Reshaping a nanobody against a KTSC domain-containing protein

The target, a KTSC domain-containing protein from Cytophagales: MHFIKEIPHDSMRISLFEWNSKYILKFEAPNLEQSYKFSVLDFSSQKEIEELAKSSSFQEFVLQNFHSMYNEMNKHLD

The starting nanobody: QVQLQESGGGLVQAGGSLRLSCAASGTTSGIVWMGWYRQAPGKERELVAGITTGGSTNYADSVKSRFTISRDNAKNTVYLQMNSLKPEDTAVYYCAAFRIGDRVKMYWGQGTQVTVSS

Modelled complex:
């Protein structure tokens, strides 16, 4: 897996990788992560993935997901 | 540590309105979501409404269109406007904050009672 770059964010780590003809966009909190995989064949450029990663609306979607993931996980851990 | 202070609960007749407030203090950097859960006697705590620092909102289906959440980011304060209240809205309402820092953690207020009489 080849690291490409990090996109700055105050609350989560956002990283872009390339692996096996895919871009992998990863969003990380300390014990939760979200990974989004994009086929190089289906997307026109790395720049499109970077713009998605910088999009405030997509970042907000990711943060809402982290909240939901945490809440649901804790229901089962008690 | 994050401390949450709720206010605005009380007794109201069905069809009435209340406005809840919740202010966060302490280590507030890294709070990415704030909102309310509620718990009625004998029931599980449930999500009511929430808002991210960027303004994205989410609501339980049972309160959609009647409740409105808003945020003042400068004051780390969220507000829940509750309109057209029904007896089934009766519960203890807990403010919550979701923080991403050294660890991911939810913080909870002490709760405020909302009672809706018929």
């Amino acid at each position: 897996m080849h690291f490409i770059k990090e996109i700055p964010h105050d609350s989560m780590r956002i990283s872009l990788f390339e692996w096996n003809s895919k871009y992998i966009l990863k969003f990380e909190a300390p014990n939760l992560e979200q990974s989004y995989k994009f086929s190089v064949l289906d997307f026109s450029s790395q720049k499109e993935i970077e713009e998605l990663a910088k999009s405030s609306s997509f970042q907000e979607f990711v943060l809402q997901n982290f909240h939901s993931m945490y809440n649901e996980m804790n229901k089962h851990l008690d | 540590q994050v401390q949450l202070q709720e206010s605005g609960g009380g007794l109201v007749q069905a069809g009435g309105s209340l406005r809840l407030s919740c202010a966060a203090s302490g280590t507030t950097s890294g709070i990415v979501w704030m909102g309310w859960y509620r718990q009625a006697p004998g029931k599980e705590r449930e999500l009511v409404a929430g808002i991210t620092t960027g303004g994205s909102t989410n609501y339980a289906d049972s309160v959609k269109s009647r409740f409105t959440i808003s945020r003042d980011n400068a004051k780390n304060t969220v507000y829940l406007q509750m309109n057209s209240l029904k007896p089934e809205d009766t519960a203890v309402y807990y403010c919550a904050a979701f923080r991403i820092g050294d660890r991911v953690k939810m913080y909870w207020g002490q709760g405020t009672q909302v009672t809706v009489s018929s």

The site is mostly helical, running from target Glu60 to Asn71, with Ser11, Ala29 and Pro30 nearby. The nanobody's CDR1 and CDR2 loops meet Glu60, Leu63 and Gln64, CDR3 covers Phe66, His67 and Tyr70, and framework Tyr37 hydrogen-bonds to His67 and Asn71. Numbering is sequential along each chain, and every substitution is in the nanobody. All structures and binding effects here are computed, not measured.

1. Thr53 in CDR2 only grazes target Glu60. With T53P, would binding suffer? Result: No, it is predicted to improve, and T53P is kept. Proline touches Glu60 just as lightly, so the gain may come from its ring holding the loop in a useful shape.

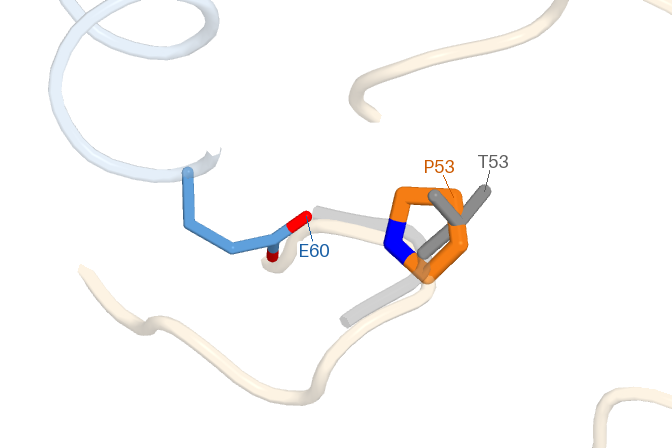
T53P beside target Glu60, with the old side chain gray, the new one orange and target residues blue. In every panel, a dashed line is a polar contact in that particular model; the text follows the consensus of the predictions, so the two can differ.

2. Consider V32I with D102E. Val32 in CDR1 packs on target Leu63, and Asp102 in CDR3 brushes Pro30. Does the pair raise, lower or preserve binding? Result: It lowers predicted binding and is dropped. Both contacts survive, but nanobody Ile100 loses target Ser11. Either larger side chain could be responsible.

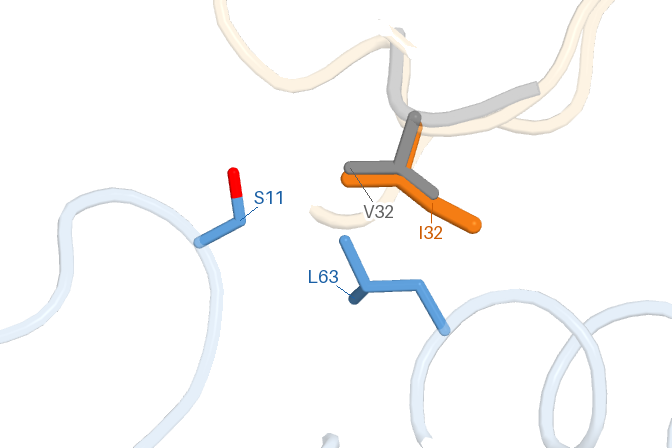
V32I with target Ser11 and Leu63.

3. Arg103 in CDR3 lightly touches target Pro30. What should we expect from R103M? Result: Predicted binding is comparable to the best design so far, so arginine stays. Methionine makes the same faint contact, suggesting that the positive charge contributes little.

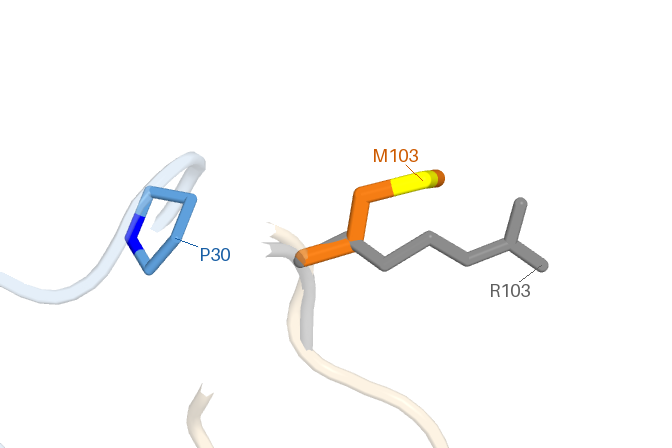
R103M near target Pro30.

4. Val32 rests against target Leu63. Can I order V32L without worrying about losing binding? Result: No, predicted binding drops sharply, and the nanobody has no reliable placement. Together with step 2, this suggests that the space beside Leu63 fits valine better than larger hydrophobic residues.

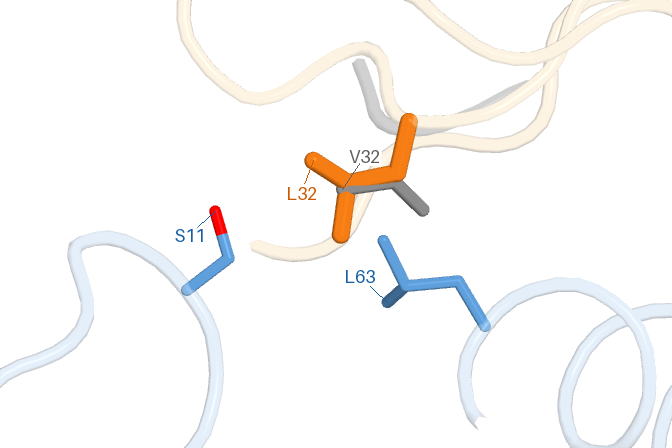
V32L with target Ser11 and Leu63.

5. Gly54 in CDR2 hydrogen-bonds to target Glu60 through its backbone. Would G54Y hurt binding? Result: Yes, badly, according to the prediction, which settles on no clear complex. An aromatic ring may not fit this close to the helix, or the turn may need backbone angles that favor glycine.

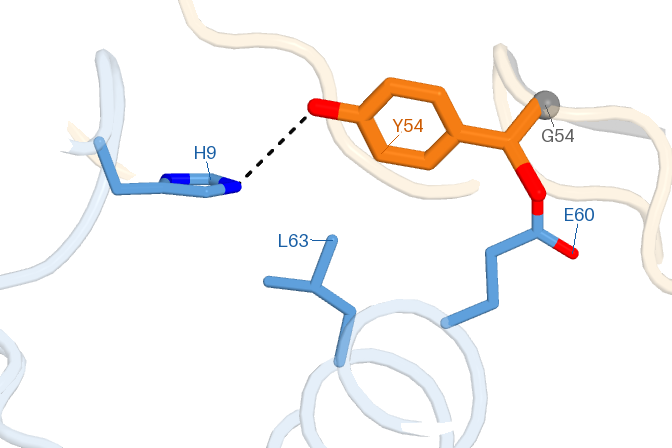
G54Y with target His9, Glu60 and Leu63.

6. Take F98L with K105T, both in CDR3. Phe98 packs on target Phe66, His67 and Tyr70, while Lys105 skims Tyr70. Does binding rise, fall or hold? Result: Predicted binding rises, and both are carried forward. Leu98 keeps His67 and Tyr70 but gives up Phe66, and Thr105 still skims Tyr70. Nanobody Leu47 now packs on His67, and the backbones of Gly55 and Met106 hydrogen-bond to Glu60 and Tyr70 respectively. Met106 leaves His67, and Ile100 leaves Ser11. The nanobody may be settling more snugly, though neither substitution can take the credit alone.

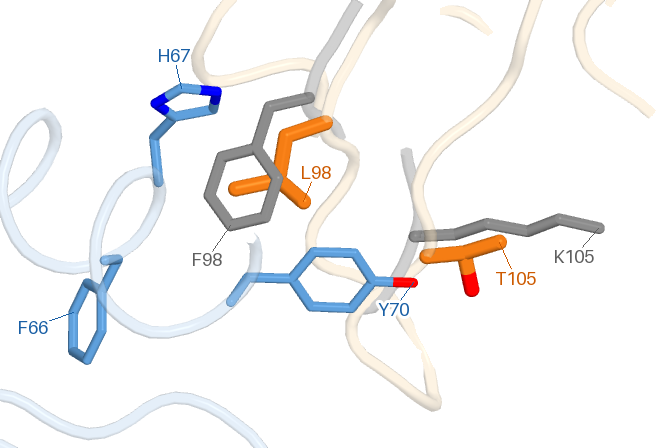
F98L and K105T with target Phe66, His67 and Tyr70.

7. Gly50 in CDR2 makes marginal contact with target Gln64. What is the likely outcome of G50R? Result: Modelled binding is much weaker, with no dependable pose. A long, charged side chain probably has nowhere to go between the nanobody and the helix.

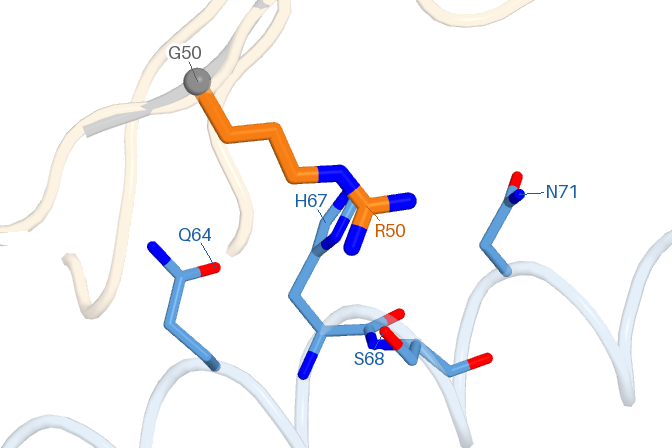
G50R laid onto the earlier design's pose, with target Gln64, His67, Ser68 and Asn71.

8. In the best design so far, Gly54 still makes its backbone hydrogen bond to target Glu60. Is G54Y safe to order in this background? Result: No, predicted binding again falls steeply and the placement is uncertain. The CDR3 changes apparently do nothing to make room for tyrosine here.

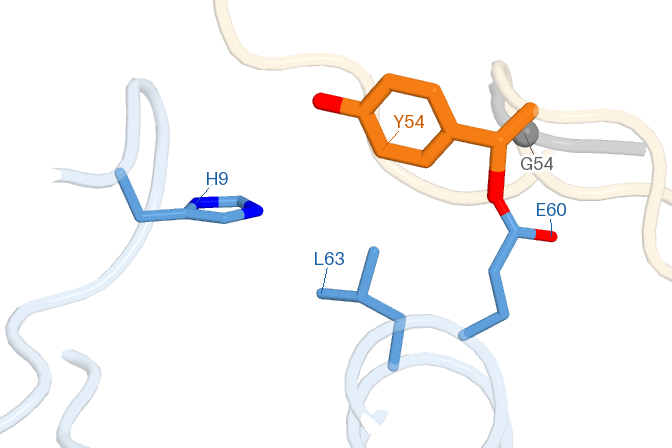
G54Y with target His9, Glu60 and Leu63.

9. Ser56 in CDR2 packs on target Glu60 and hydrogen-bonds to Gln64 through both side chain and backbone. Would binding suffer with S56L? Result: No, it is expected to improve, and S56L is kept. Leucine packs on Glu60 and Gln64, and nanobody Thr57 gains a backbone hydrogen bond to Gln64. Gly55 loses its bond to Glu60, and Asn58 its bond and packing with Gln64. Even polar side chains have nonpolar stems, and covering them may be worth more than the lost hydrogen bonds.

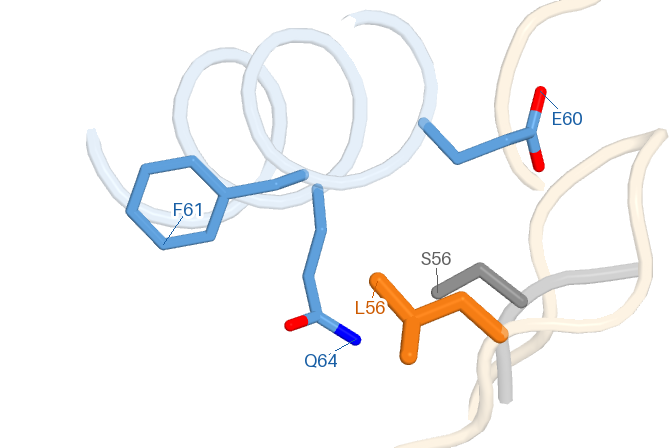
S56L with target Glu60, Phe61 and Gln64.

10. Consider P53V with L98V. Pro53 grazes target Glu60 and Leu63, and Leu98 packs on His67 and Tyr70. Is binding raised, lowered or preserved? Result: It is greatly lowered in the prediction, leaving no convincing pose. Losing proline's rigidity or leucine's reach could each explain this.

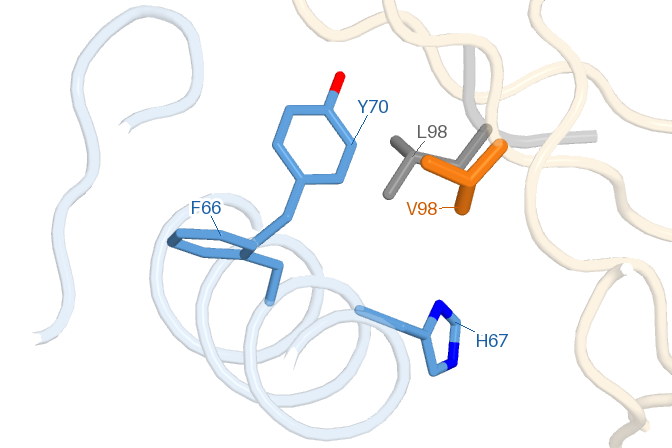
L98V with target Phe66, His67 and Tyr70.

11. Ser29 in CDR1 has no stable target contact, and Gly101 in CDR3 brushes target Pro30. How should S29F with G101A fare? Result: Predicted binding is about the same, and the pair is not adopted. Phe29 finds no steady partner, Ala101 still brushes Pro30, and nanobody Ile100 gains packing on target Phe66. Both positions seem peripheral.

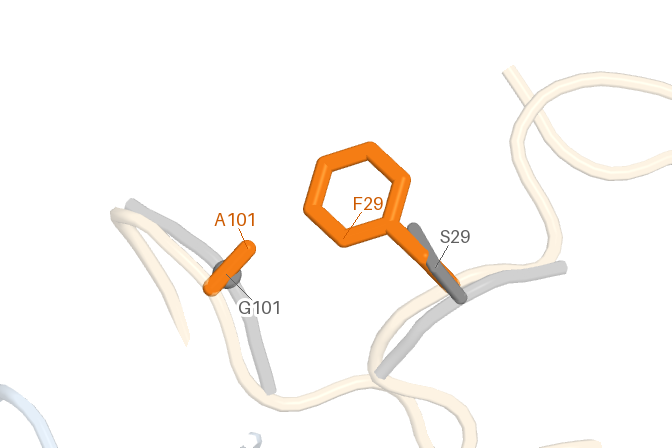
G101A and S29F, with no target residue close enough to draw.

12. Leu56 lies against target Glu60 and Gln64. Can I order L56I and count on keeping binding? Result: No, computed binding drops a long way. Isoleucine keeps both contacts and even adds a backbone hydrogen bond to Gln64, so the contacts do not explain the loss. Its branch next to the backbone may suit the loop poorly.

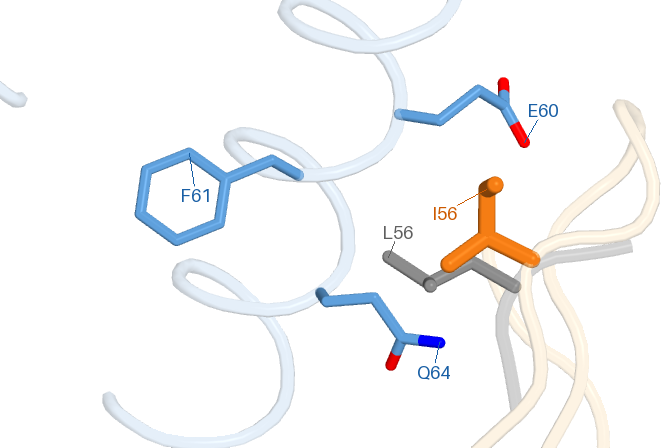
L56I with target Glu60, Phe61 and Gln64.

13. Pro53 sits lightly against target Glu60 and Leu63. Would P53Y cost binding? Result: Yes, a large loss is predicted. Tyrosine grazes only Glu60, and nanobody Thr57 loses its bond to Gln64. As in step 1, proline's value seems to lie in shaping CDR2.

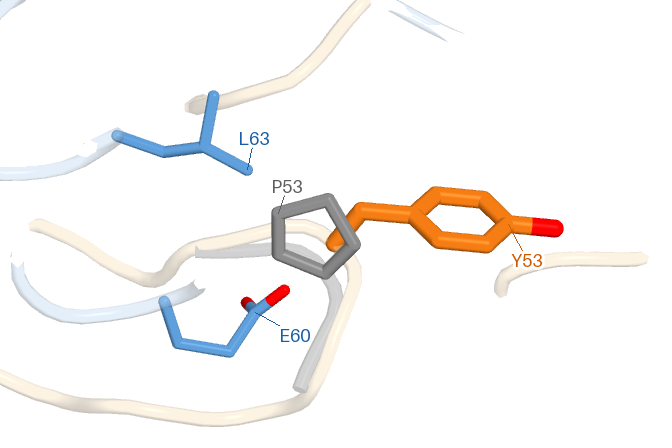
P53Y with target Glu60 and Leu63.

14. Take T57Y with L98R. Thr57's backbone bonds to target Gln64, and Leu98 packs on His67 and Tyr70. Does binding go up, go down or stay level? Result: Predicted binding goes far down, without a trustworthy pose. Arginine may be hard to bury against these rings, but the added bulk at 57 could also be responsible.

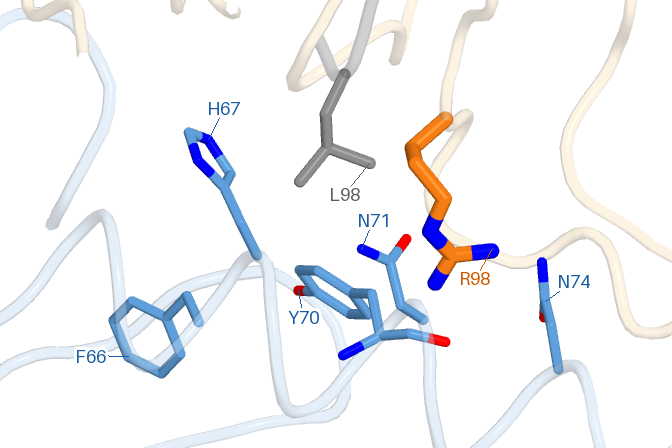
L98R with target Phe66, His67, Tyr70, Asn71 and Asn74.

15. Leu98 contacts target His67 and Tyr70, and Gly101 just reaches Pro30. What is expected of L98W with G101P? Result: Predicted binding is severely impaired. Trp98 packs on Phe66 and His67 but misses Tyr70, while Pro101 stays marginal. Nanobody Ile100 moves from target Ala29 to Ser11 and Pro30, and Thr57 and Met106 lose their backbone hydrogen bonds. Either the large ring or the stiffer loop may displace CDR3.

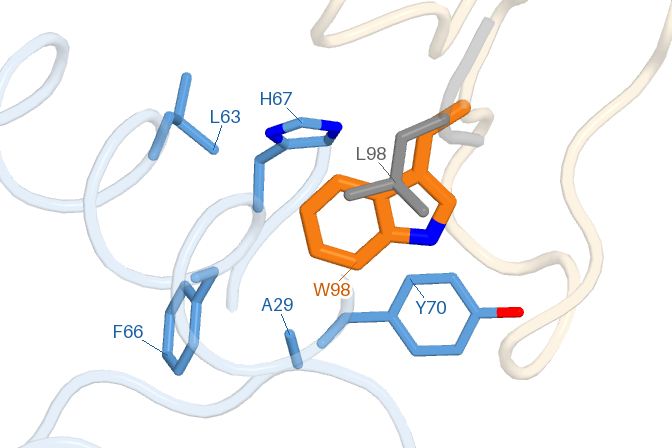
L98W with target Ala29, Leu63, Phe66, His67 and Tyr70.

16. Asn58 in CDR2 now has only slight contact with target Gln64. Can I safely order N58Y? Result: No, modelled binding falls heavily. Tyrosine adds no real packing, and neighboring Thr57 loses its bond to Gln64, perhaps because the ring nudges CDR2 out of position.

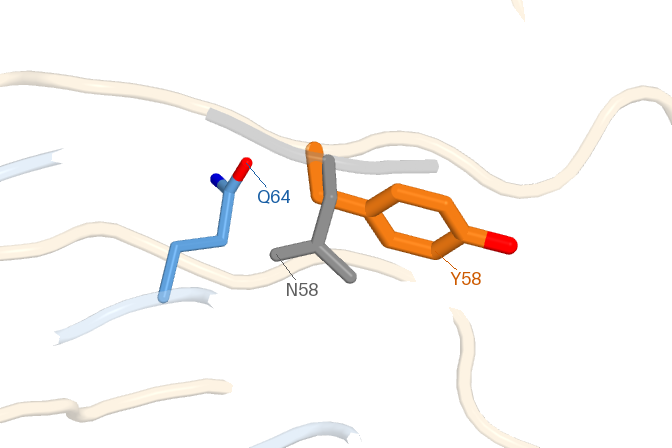
N58Y beside target Gln64.

17. Gly54 hydrogen-bonds to target Glu60, and Leu56 packs on Glu60 and Gln64. Would binding suffer under G54Y with L56K? Result: Yes, the predicted loss is large and no clear pose emerges. Lysine could in principle pair with Glu60, but G54Y was damaging enough alone that this step says little about it.

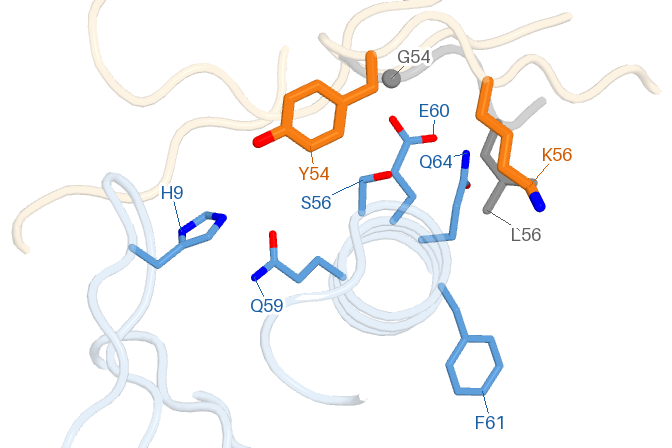
G54Y and L56K with target His9, Ser56, Gln59, Glu60, Phe61 and Gln64.

18. Consider L56I with G101P. Leu56 covers target Glu60 and Gln64, and Gly101 skims Pro30. Does the pair raise, lower or preserve binding? Result: It lowers predicted binding sharply, and the placement is unreliable. L56I alone already caused a large drop, so proline's share remains unknown.

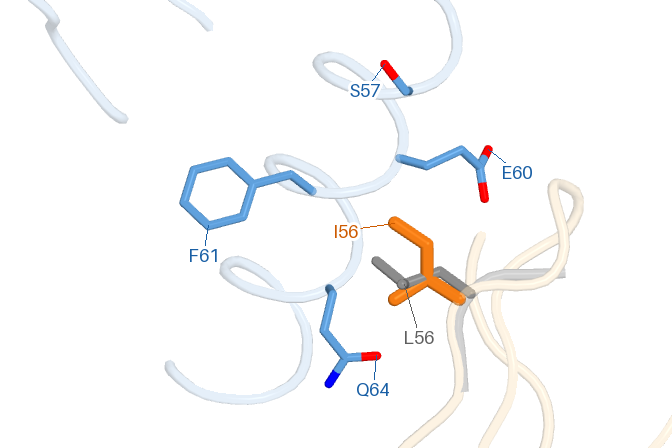
L56I with target Ser57, Glu60, Phe61 and Gln64.

The best design overall comes from step 9 and carries T53P, S56L, F98L and K105T. It is predicted to bind far better than the start, with moderate confidence in the modelled interface.

Its sequence: QVQLQESGGGLVQAGGSLRLSCAASGTTSGIVWMGWYRQAPGKERELVAGITPGGLTNYADSVKSRFTISRDNAKNTVYLQMNSLKPEDTAVYYCAALRIGDRVTMYWGQGTQVTVSS

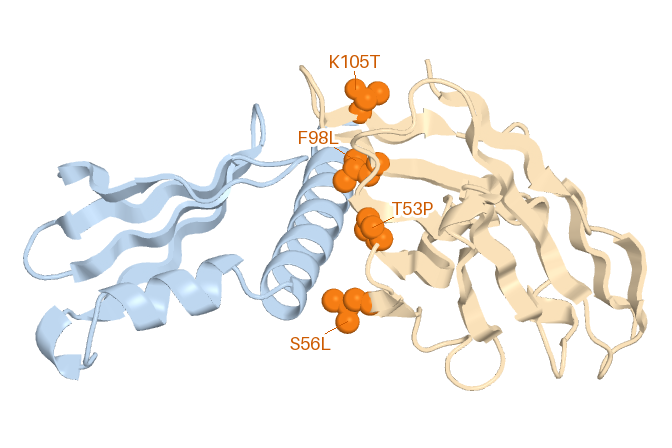
The final complex, target pale blue and nanobody pale orange, with side chains that differ from the start as orange spheres.

What does this target want? Around its Glu60 and Gln64, the predictions favor a compact CDR2: glycine at 50 and 54, proline at 53, and leucine over serine or isoleucine at 56. Nanobody Thr52 and the backbones of Gly54 and Thr57 supply the hydrogen bonds. Beside target Leu63, valine is the preferred size at 32.

Further along the helix, the favored design packs Trp33, Leu47 and Leu98 on target His67, and Leu98, Val104 and Met106 on Tyr70. Nanobody Tyr37 hydrogen-bonds to His67 and Asn71, and Ile100 rests on Ala29. A medium-sized hydrophobic residue looks suitable at 98, although that position never changes alone.

The predictions tolerate the changes tried at nanobody position 103 and the pair S29F and G101A, without rewarding them. They argue against enlarging Val32, putting arginine at 50, or placing tyrosine at 53, 54 or 58, even where the existing residue hardly contacts the target.